Biochemist: The target is large ribosomal subunit protein uL18 from Deinococcus radiodurans.

Target sequence: ATATTIRRKLRTRRKVRTTTAASGRLRLSVYRSSKHIYAQIIDDSRGQTLAAASSAALKSGNKTDTAAAVGKALAAAAAEKGIKQVVFDRGSYKYHGRVKALADAAREGGLDF

Starting minibinder: SEEALKAEVGELMLAFMTLADEQRMRAGPDPDGERGMQRRFDLPDEVESGLSPARAREVLLRAMAEIAERPMSATEAADILARVFEEVRQ

Co-folded model of the target and the binder:
């Protein structure tokens, strides 16, 4: 189980990076700590974060509501810089709960992924 | 006020993450980066909860000043934060 899980994580990350390089799209990367959720839009070709948001800088209700607020804040910051198309990089996180709430809100805010 | 300091600490936690990740990307490939990335994200939680807002602010600013000086791995950035955290806790 552990070895299989690790292989799946490595394949997912390689696929995401290959897709962003081939398409020229920016990467929306998500990380969770025990207390907070963080999201960035990264230009891998420059090694530069173009937009970022986190629950460390804002709160909005429960953790799921806060994750949605982070997604909305990220989309707003992206819009200010003319960023629309990204590739969603959830890493090893499953697409549900706070990660899904962030992603759904980012899409509602105008990000295409 | 204490509320203003807490809000500033939150902004500094985001700034730390952004800066450390940029310096990691400039340092090139890092095969151990996942462990360093995890620690780098978990340590700011410890700083936030383990110190007053004023002292957490001090730790984050000092760590970022060091990290800004050169490219480095996620492990190196986490080590800097951990050291500064220990120094301020004493």
């Amino acid at each position: 189980a552990t070895a299989t899980t690790i292989r799946r994580k490595l394949r997912t990350r390689r696929k995401v990076r290959t897709t962003t390089a081939a398409s020229g799209r920016l990467r929306l990367s998500v990380y969770r700590s025990s207390k907070h959720i963080y999201a960035q839009i990264i230009d891998d070709s420059r090694g530069q974060t173009l937009a970022a948001a986190s629950s460390a800088a804002l709160k909005s209700g429960n953790k799921t509501d806060t994750a949605a607020a982070v997604g909305k804040a990220l989309a707003a910051a992206a819009a200010e810089k003319g960023i629309k198309q990204v590739v969603f990089d959830r890493g090893s996180y499953k697409y549900h709960g706070r990660v899904k709430a962030l992603a759904d809100a980012a899409r509602e805010g105008g990000l295409d992924f | 006020s204490e509320e203003a300091l807490k809000a500033e600490v939150g902004e500094l936690m985001l700034a730390f993450m952004t800066l450390a990740d940029e310096q990691r990307m400039r340092a090139g490939p890092d095969p151990d980066g996942e462990r360093g990335m995890q620690r780098r994200f978990d340590l700011p939680d410890e700083v936030e909860s383990g110190l007053s807002p004023a002292r957490a602010r001090e730790v984050l600013l000092r760590a970022m000043a060091e990290i800004a000086e050169r490219p480095m791995s996620a492990t190196e950035a986490a080590d800097i934060l951990a050291r500064v955290f220990e120094e301020v806790r004493q």

Structural biologist: All the structures and binding outcomes here are predictions, with no measurements behind them.

Biochemist: What does A7R do?

Structural biologist: The design ranks about level with the start, which remains the incumbent. Binder Ala7, in helix 1, has no stable contact, and arginine only grazes target Ala57.

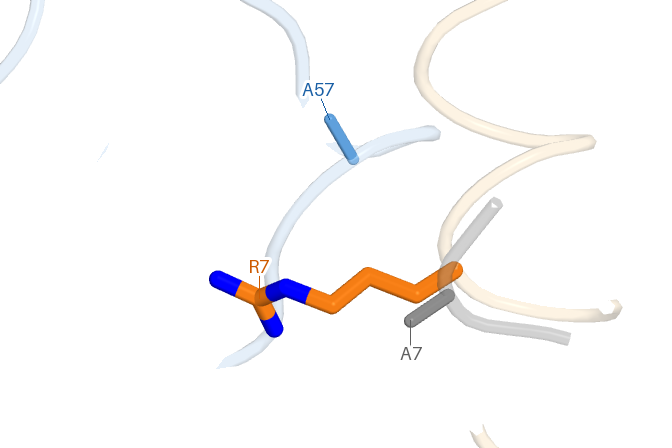
A7R near target Ala57, with the old side chain gray, the new one orange and target residues blue. The close-ups each come from a single predicted structure, whose polar contacts are dashed; the discussion ignores those that don't recur across predictions.

Biochemist: And E11Q+D21Q?

Structural biologist: Predicted binding hardly changes. Binder position 11 still rests on target Ala57, while position 21 trades a hydrogen bond to target Gln40 for packing on Ile42, and the binder shifts. Neither swap is kept.

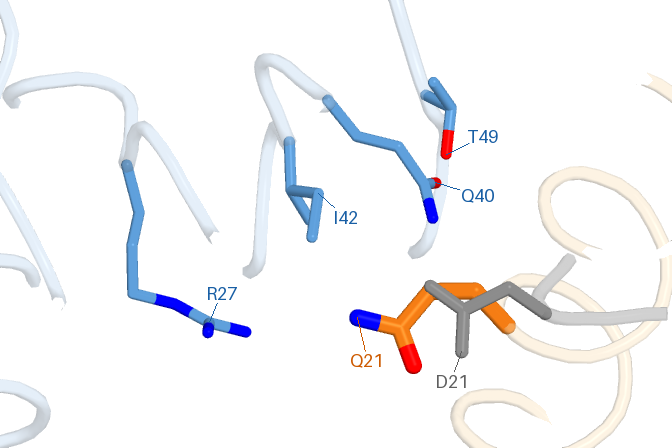
D21Q with target Arg27, Gln40, Ile42 and Thr49.

Biochemist: How about T18N+D42Y?

Structural biologist: It is predicted to bind far more weakly. Binder Thr18 lay against target Thr49, and Asp42 skimmed target Ser33 and Ser34. The new design cannot be placed reliably, so contacts cannot tell us which swap hurts.

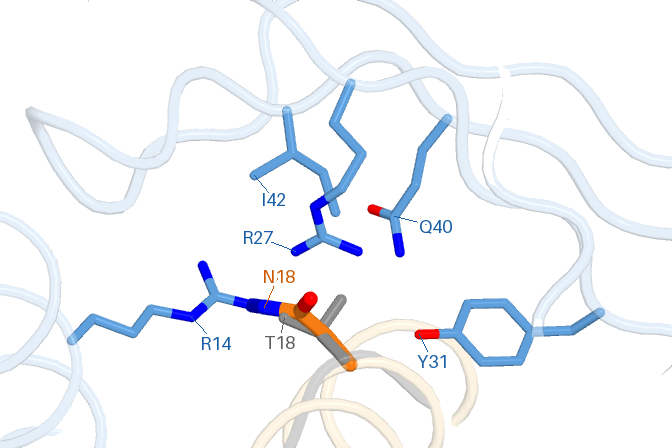
T18N, old binder overlaid on the new pose, with target Tyr31, Gln40 and Ile42.

Biochemist: What happens with M13W?

Structural biologist: It probably ranks lower, and the incumbent stays. Tryptophan sits on target Ala56 as methionine did, and the binder gains hydrogen bonds elsewhere, so the contacts don't explain a decline.

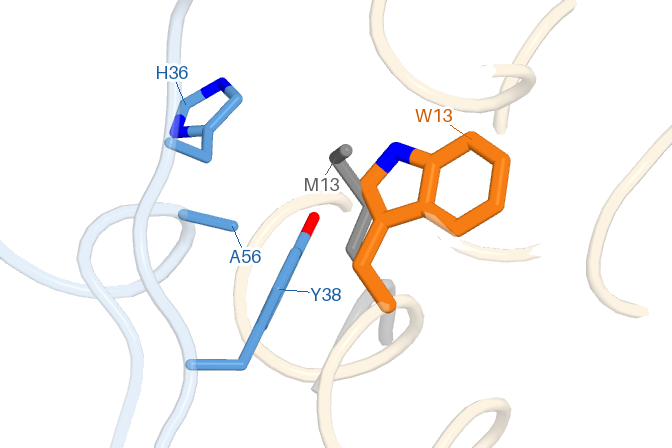
M13W with target His36, Tyr38 and Ala56.

Biochemist: And T18I?

Structural biologist: This design is predicted to bind more tightly and becomes the incumbent. Binder Ile18 keeps threonine's contact with target Thr49 and adds Ala52. The larger, nonpolar side chain plausibly covers this patch of the target's strands better.

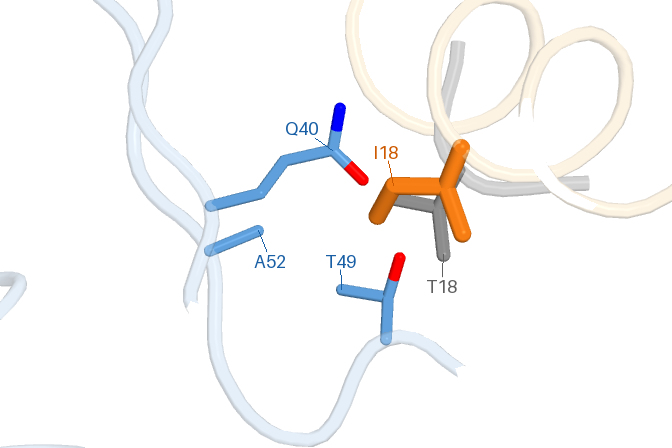
T18I with target Gln40, Thr49 and Ala52.

Biochemist: What comes of M13L+M17V?

Structural biologist: The prediction is roughly a tie, so both methionines stay. Binder Leu13 and Val17 still meet target Ala56 and Tyr38, respectively, suggesting that shorter hydrophobic side chains suffice. Binder Asp21 loses its hydrogen bond to target Gln40, while binder Met25 picks up target Gln48.

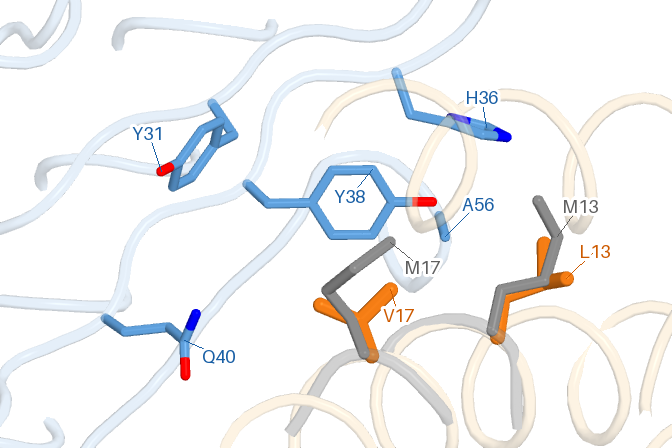
M13L+M17V with target Tyr31, Tyr38 and Ala56.

Biochemist: How does M17A+I18Q fare?

Structural biologist: It comes out far behind in the prediction, with no dependable placement. Binder Met17 covered target Tyr38, and Ile18 covered target Thr49 and Ala52. Removing hydrophobic surface from both may be too much, though their effects can't be separated.

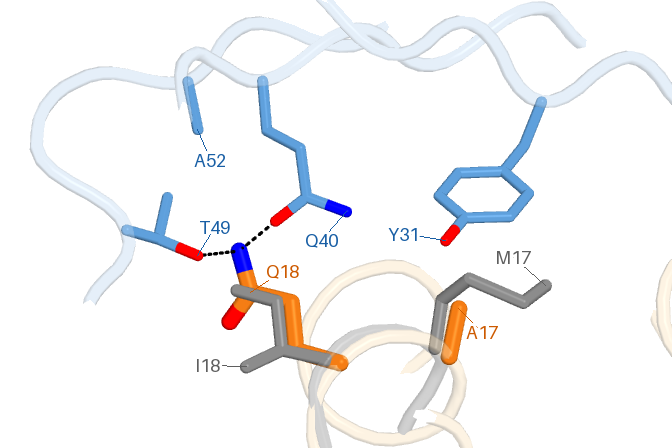
M17A+I18Q, old binder overlaid on the new pose, with target Tyr31, Thr49 and Ala52.

Biochemist: What about F41A+P44L, in helix 2?

Structural biologist: It is expected to be a stronger binder, and both swaps join T18I in the incumbent. Binder Phe41 leaned on target Tyr31, whereas alanine only brushes Arg32, Ser33 and Tyr38. Binder Pro44 had no lasting contact, but leucine settles against target Tyr38, and binder Gln38 gains a hydrogen bond to target Tyr93. Replacing proline might also steady the helix, but neither swap can take sole credit.

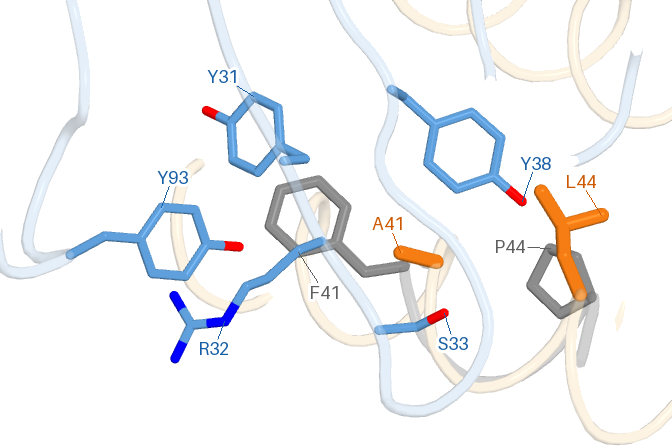
F41A+P44L with target Tyr31, Arg32, Ser33, Tyr38 and Tyr93.

Biochemist: And D21Q alone?

Structural biologist: It ranks about the same and isn't kept. Aspartate's hydrogen bond to target Gln40 gives way to one with Tyr31, plus packing against Gln40 and Ile42, apparently an even exchange.

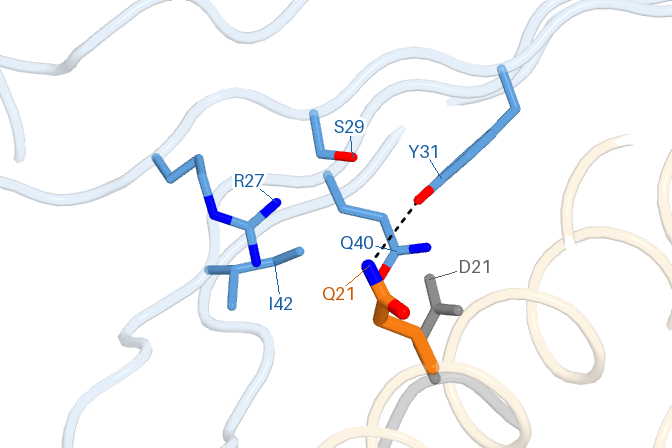
D21Q with target Tyr31, Gln40 and Ile42.

Biochemist: What does E22N do?

Structural biologist: It is computed to be about neutral, so the incumbent holds. Binder Glu22 touched target Gln48 and hydrogen-bonded to the backbone of Thr49; the shorter asparagine scarcely reaches Gly47. New packing elsewhere, including binder Met17 on target Tyr31, may compensate.

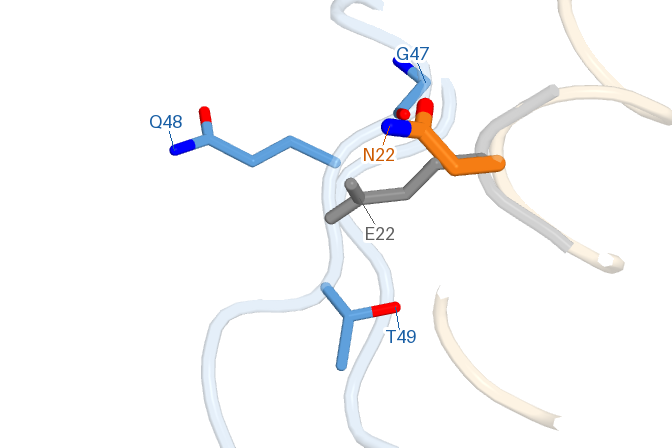
E22N with target Gly47, Gln48 and Thr49.

Biochemist: And I18E?

Structural biologist: It comes out about even in the prediction, and Ile18 stays. Glutamate loses target Thr49, keeps Ala52, and adds packing on Leu10 and salt bridges to Arg7 and Arg14. Binder Glu22 loses its hold on target Gln48 and Thr49. A charge seems tolerable at position 18 when opposite charges can partner it.

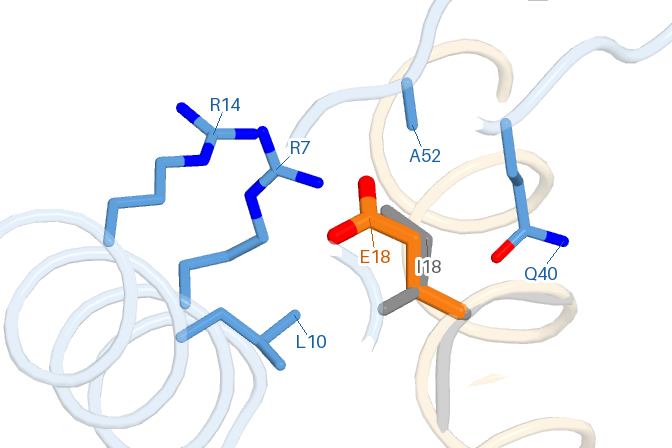
I18E, old binder overlaid on the new pose, with target Arg7, Leu10, Arg14 and Ala52.

Biochemist: How about K6E+A20V+D21Q+R35A?

Structural biologist: That design ranks far lower. Binder positions 6, 20 and 35 have no persistent contacts before or after, and position 21 exchanges target Gln40 for Ile42. The binder moves, and its Leu14 leaves target Ala53 and Ser54 for Tyr38 and Gln40. Since D21Q alone is neutral, the other swaps or the combination are likely responsible.

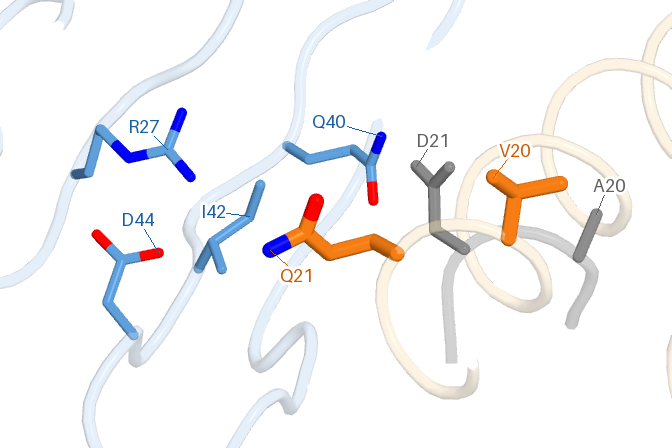
A20V+D21Q with target Arg27, Gln40, Ile42 and Asp44.

Biochemist: What happens with G10Y+I18N+D21F+S49D?

Structural biologist: It is expected to be a much weaker binder. Binder Asn18 hydrogen-bonds to target Gln40 instead of covering Thr49 and Ala52. Binder Phe21 forfeits aspartate's hydrogen bond and lies on target Ile42, which binder Met25 loses. Binder Tyr10 and Asp49 turn glancing contacts into packing on target Ala56 and a salt bridge to target Lys35, respectively. Disturbed packing along helix 1 may outweigh those gains, but no swap is isolated.

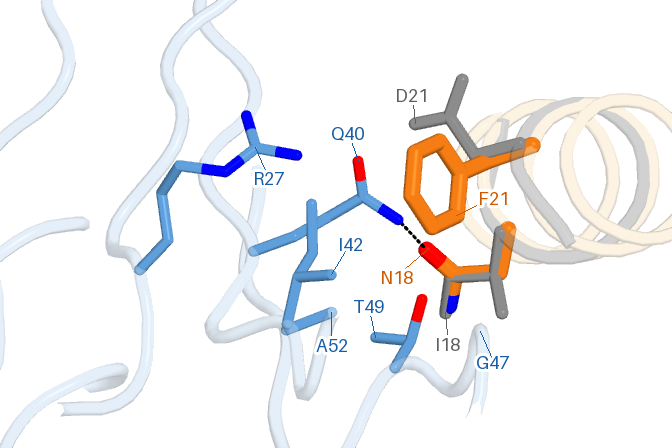
I18N+D21F with target Gln40, Ile42, Thr49 and Ala52.

Biochemist: And A15S+D21N+P53V+L61R?

Structural biologist: Predicted binding is essentially unchanged, and nothing carries forward. Binder positions 15, 53 and 61 stay off the interface. Binder Asn21 only skims target Gln40, Ile42 and Thr49, again suggesting that aspartate's hydrogen bond is dispensable.

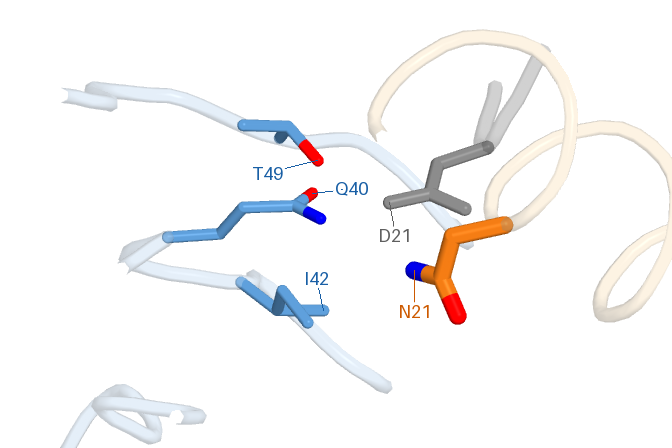
D21N with target Gln40, Ile42 and Thr49.

Biochemist: What about G10T+E22N+M37D+E48T?

Structural biologist: The set is computed to be strongly unfavorable. Binder Glu48 made a salt bridge to target Lys35 and a hydrogen bond to His36; threonine makes neither. Binder Asp37 puts a charge against target Tyr31, where methionine lay. Binder Thr10 rests on target Ala56, which glycine only grazed, and Asn22 loses the backbone bond to target Thr49. E22N alone is neutral, so I suspect positions 48 and 37, without proof.

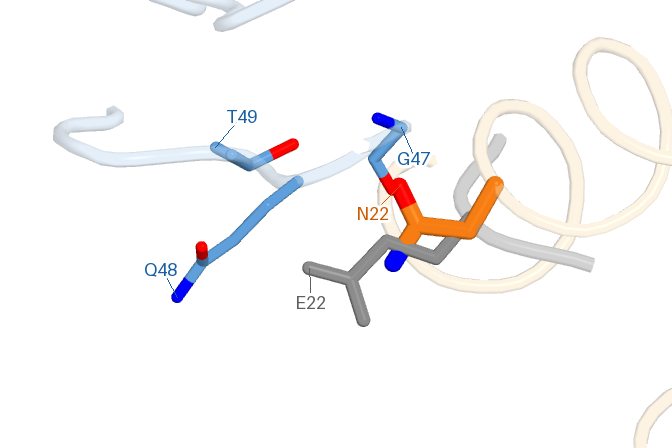
E22N beside target Gly47, Gln48 and Thr49.

Biochemist: How does A7R+D21Q fare?

Structural biologist: It ranks alongside the incumbent, which stays. Neither alanine nor arginine at binder position 7 holds a contact, and Gln21 lies against target Gln40 and Ile42 in place of aspartate's hydrogen bond.

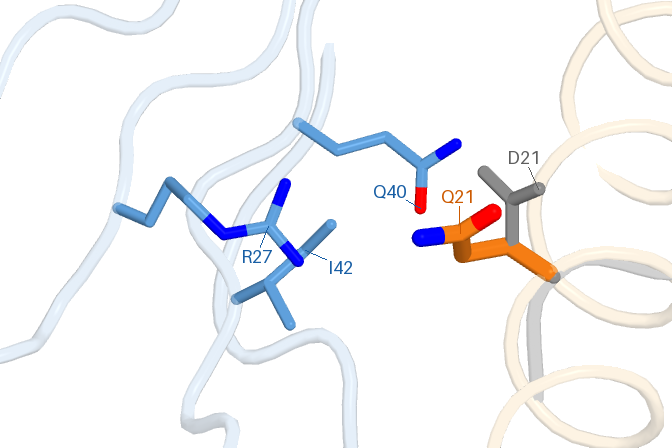
D21Q with target Arg27, Gln40 and Ile42.

Biochemist: And M13Q+D21Q?

Structural biologist: The prediction shows no real difference, so neither is adopted. Binder Gln13 meets target Ala56 as methionine did, and Gln21 again trades the hydrogen bond for packing on target Gln40 and Ile42.

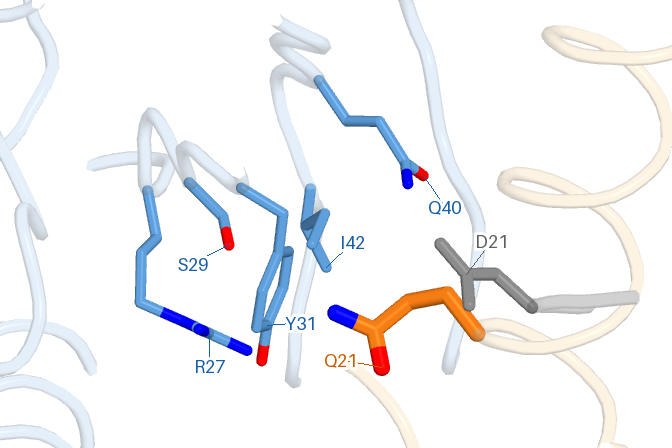
D21Q with target Arg27, Ser29, Tyr31, Gln40 and Ile42.

Biochemist: What comes of E2S+M13Q+D21Q+S49D?

Structural biologist: It comes out slightly ahead in the prediction and becomes the incumbent. Both glutamines pack as in the previous design, which points to the other two swaps. Binder position 2 stays out of contact, while Asp49 forms a salt bridge with target Lys35, which serine only brushed. That charge pair is the likelier cause, though it isn't separated from E2S and also appears in a design that ranks far lower.

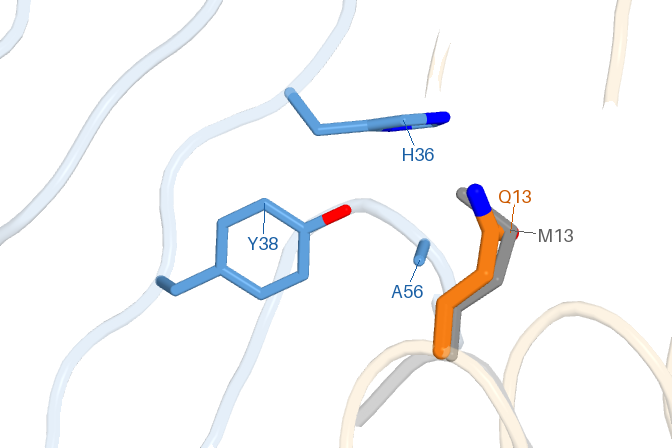
M13Q with target His36, Tyr38 and Ala56.

Biochemist: Which design is best overall?

Structural biologist: That one, carrying E2S+M13Q+T18I+D21Q+F41A+P44L+S49D. It is predicted to bind far more tightly than the start.

Its sequence: SSEALKAEVGELQLAFMILAQEQRMRAGPDPDGERGMQRRADLLDEVEDGLSPARAREVLLRAMAEIAERPMSATEAADILARVFEEVRQ

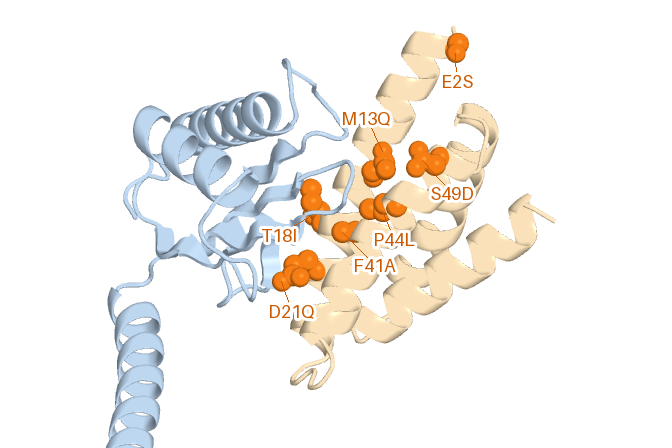
The final complex, target pale blue and binder pale orange, with side chains changed from the start as orange spheres.

Biochemist: So what does this target want from a binder?

Structural biologist: The predictions favor a hydrophobic face on helix 1 against the target's strands: binder Leu14 on target Ala52 through Ser54, Met17 on target Tyr31 and Tyr38, Ile18 on target Thr49 and Ala52, and Met25 on target Ile42 and Gly47. Binder position 13 accepts leucine or glutamine, 17 accepts valine, and 21 and 22 tolerate amides.

On helix 2, they favor nonpolar Met37 and Leu44 against the same two target tyrosines, with alanine accompanying them at 41. Acidic binder residues Asp45, Glu48 and Asp49 suit the target loop from Ser33 to His36, especially Lys35.

They argue against neutral amides at binder position 18, alanine at 17, and losing Met37 and Glu48, although all that evidence comes from combined swaps. Tryptophan at 13 is probably best avoided too.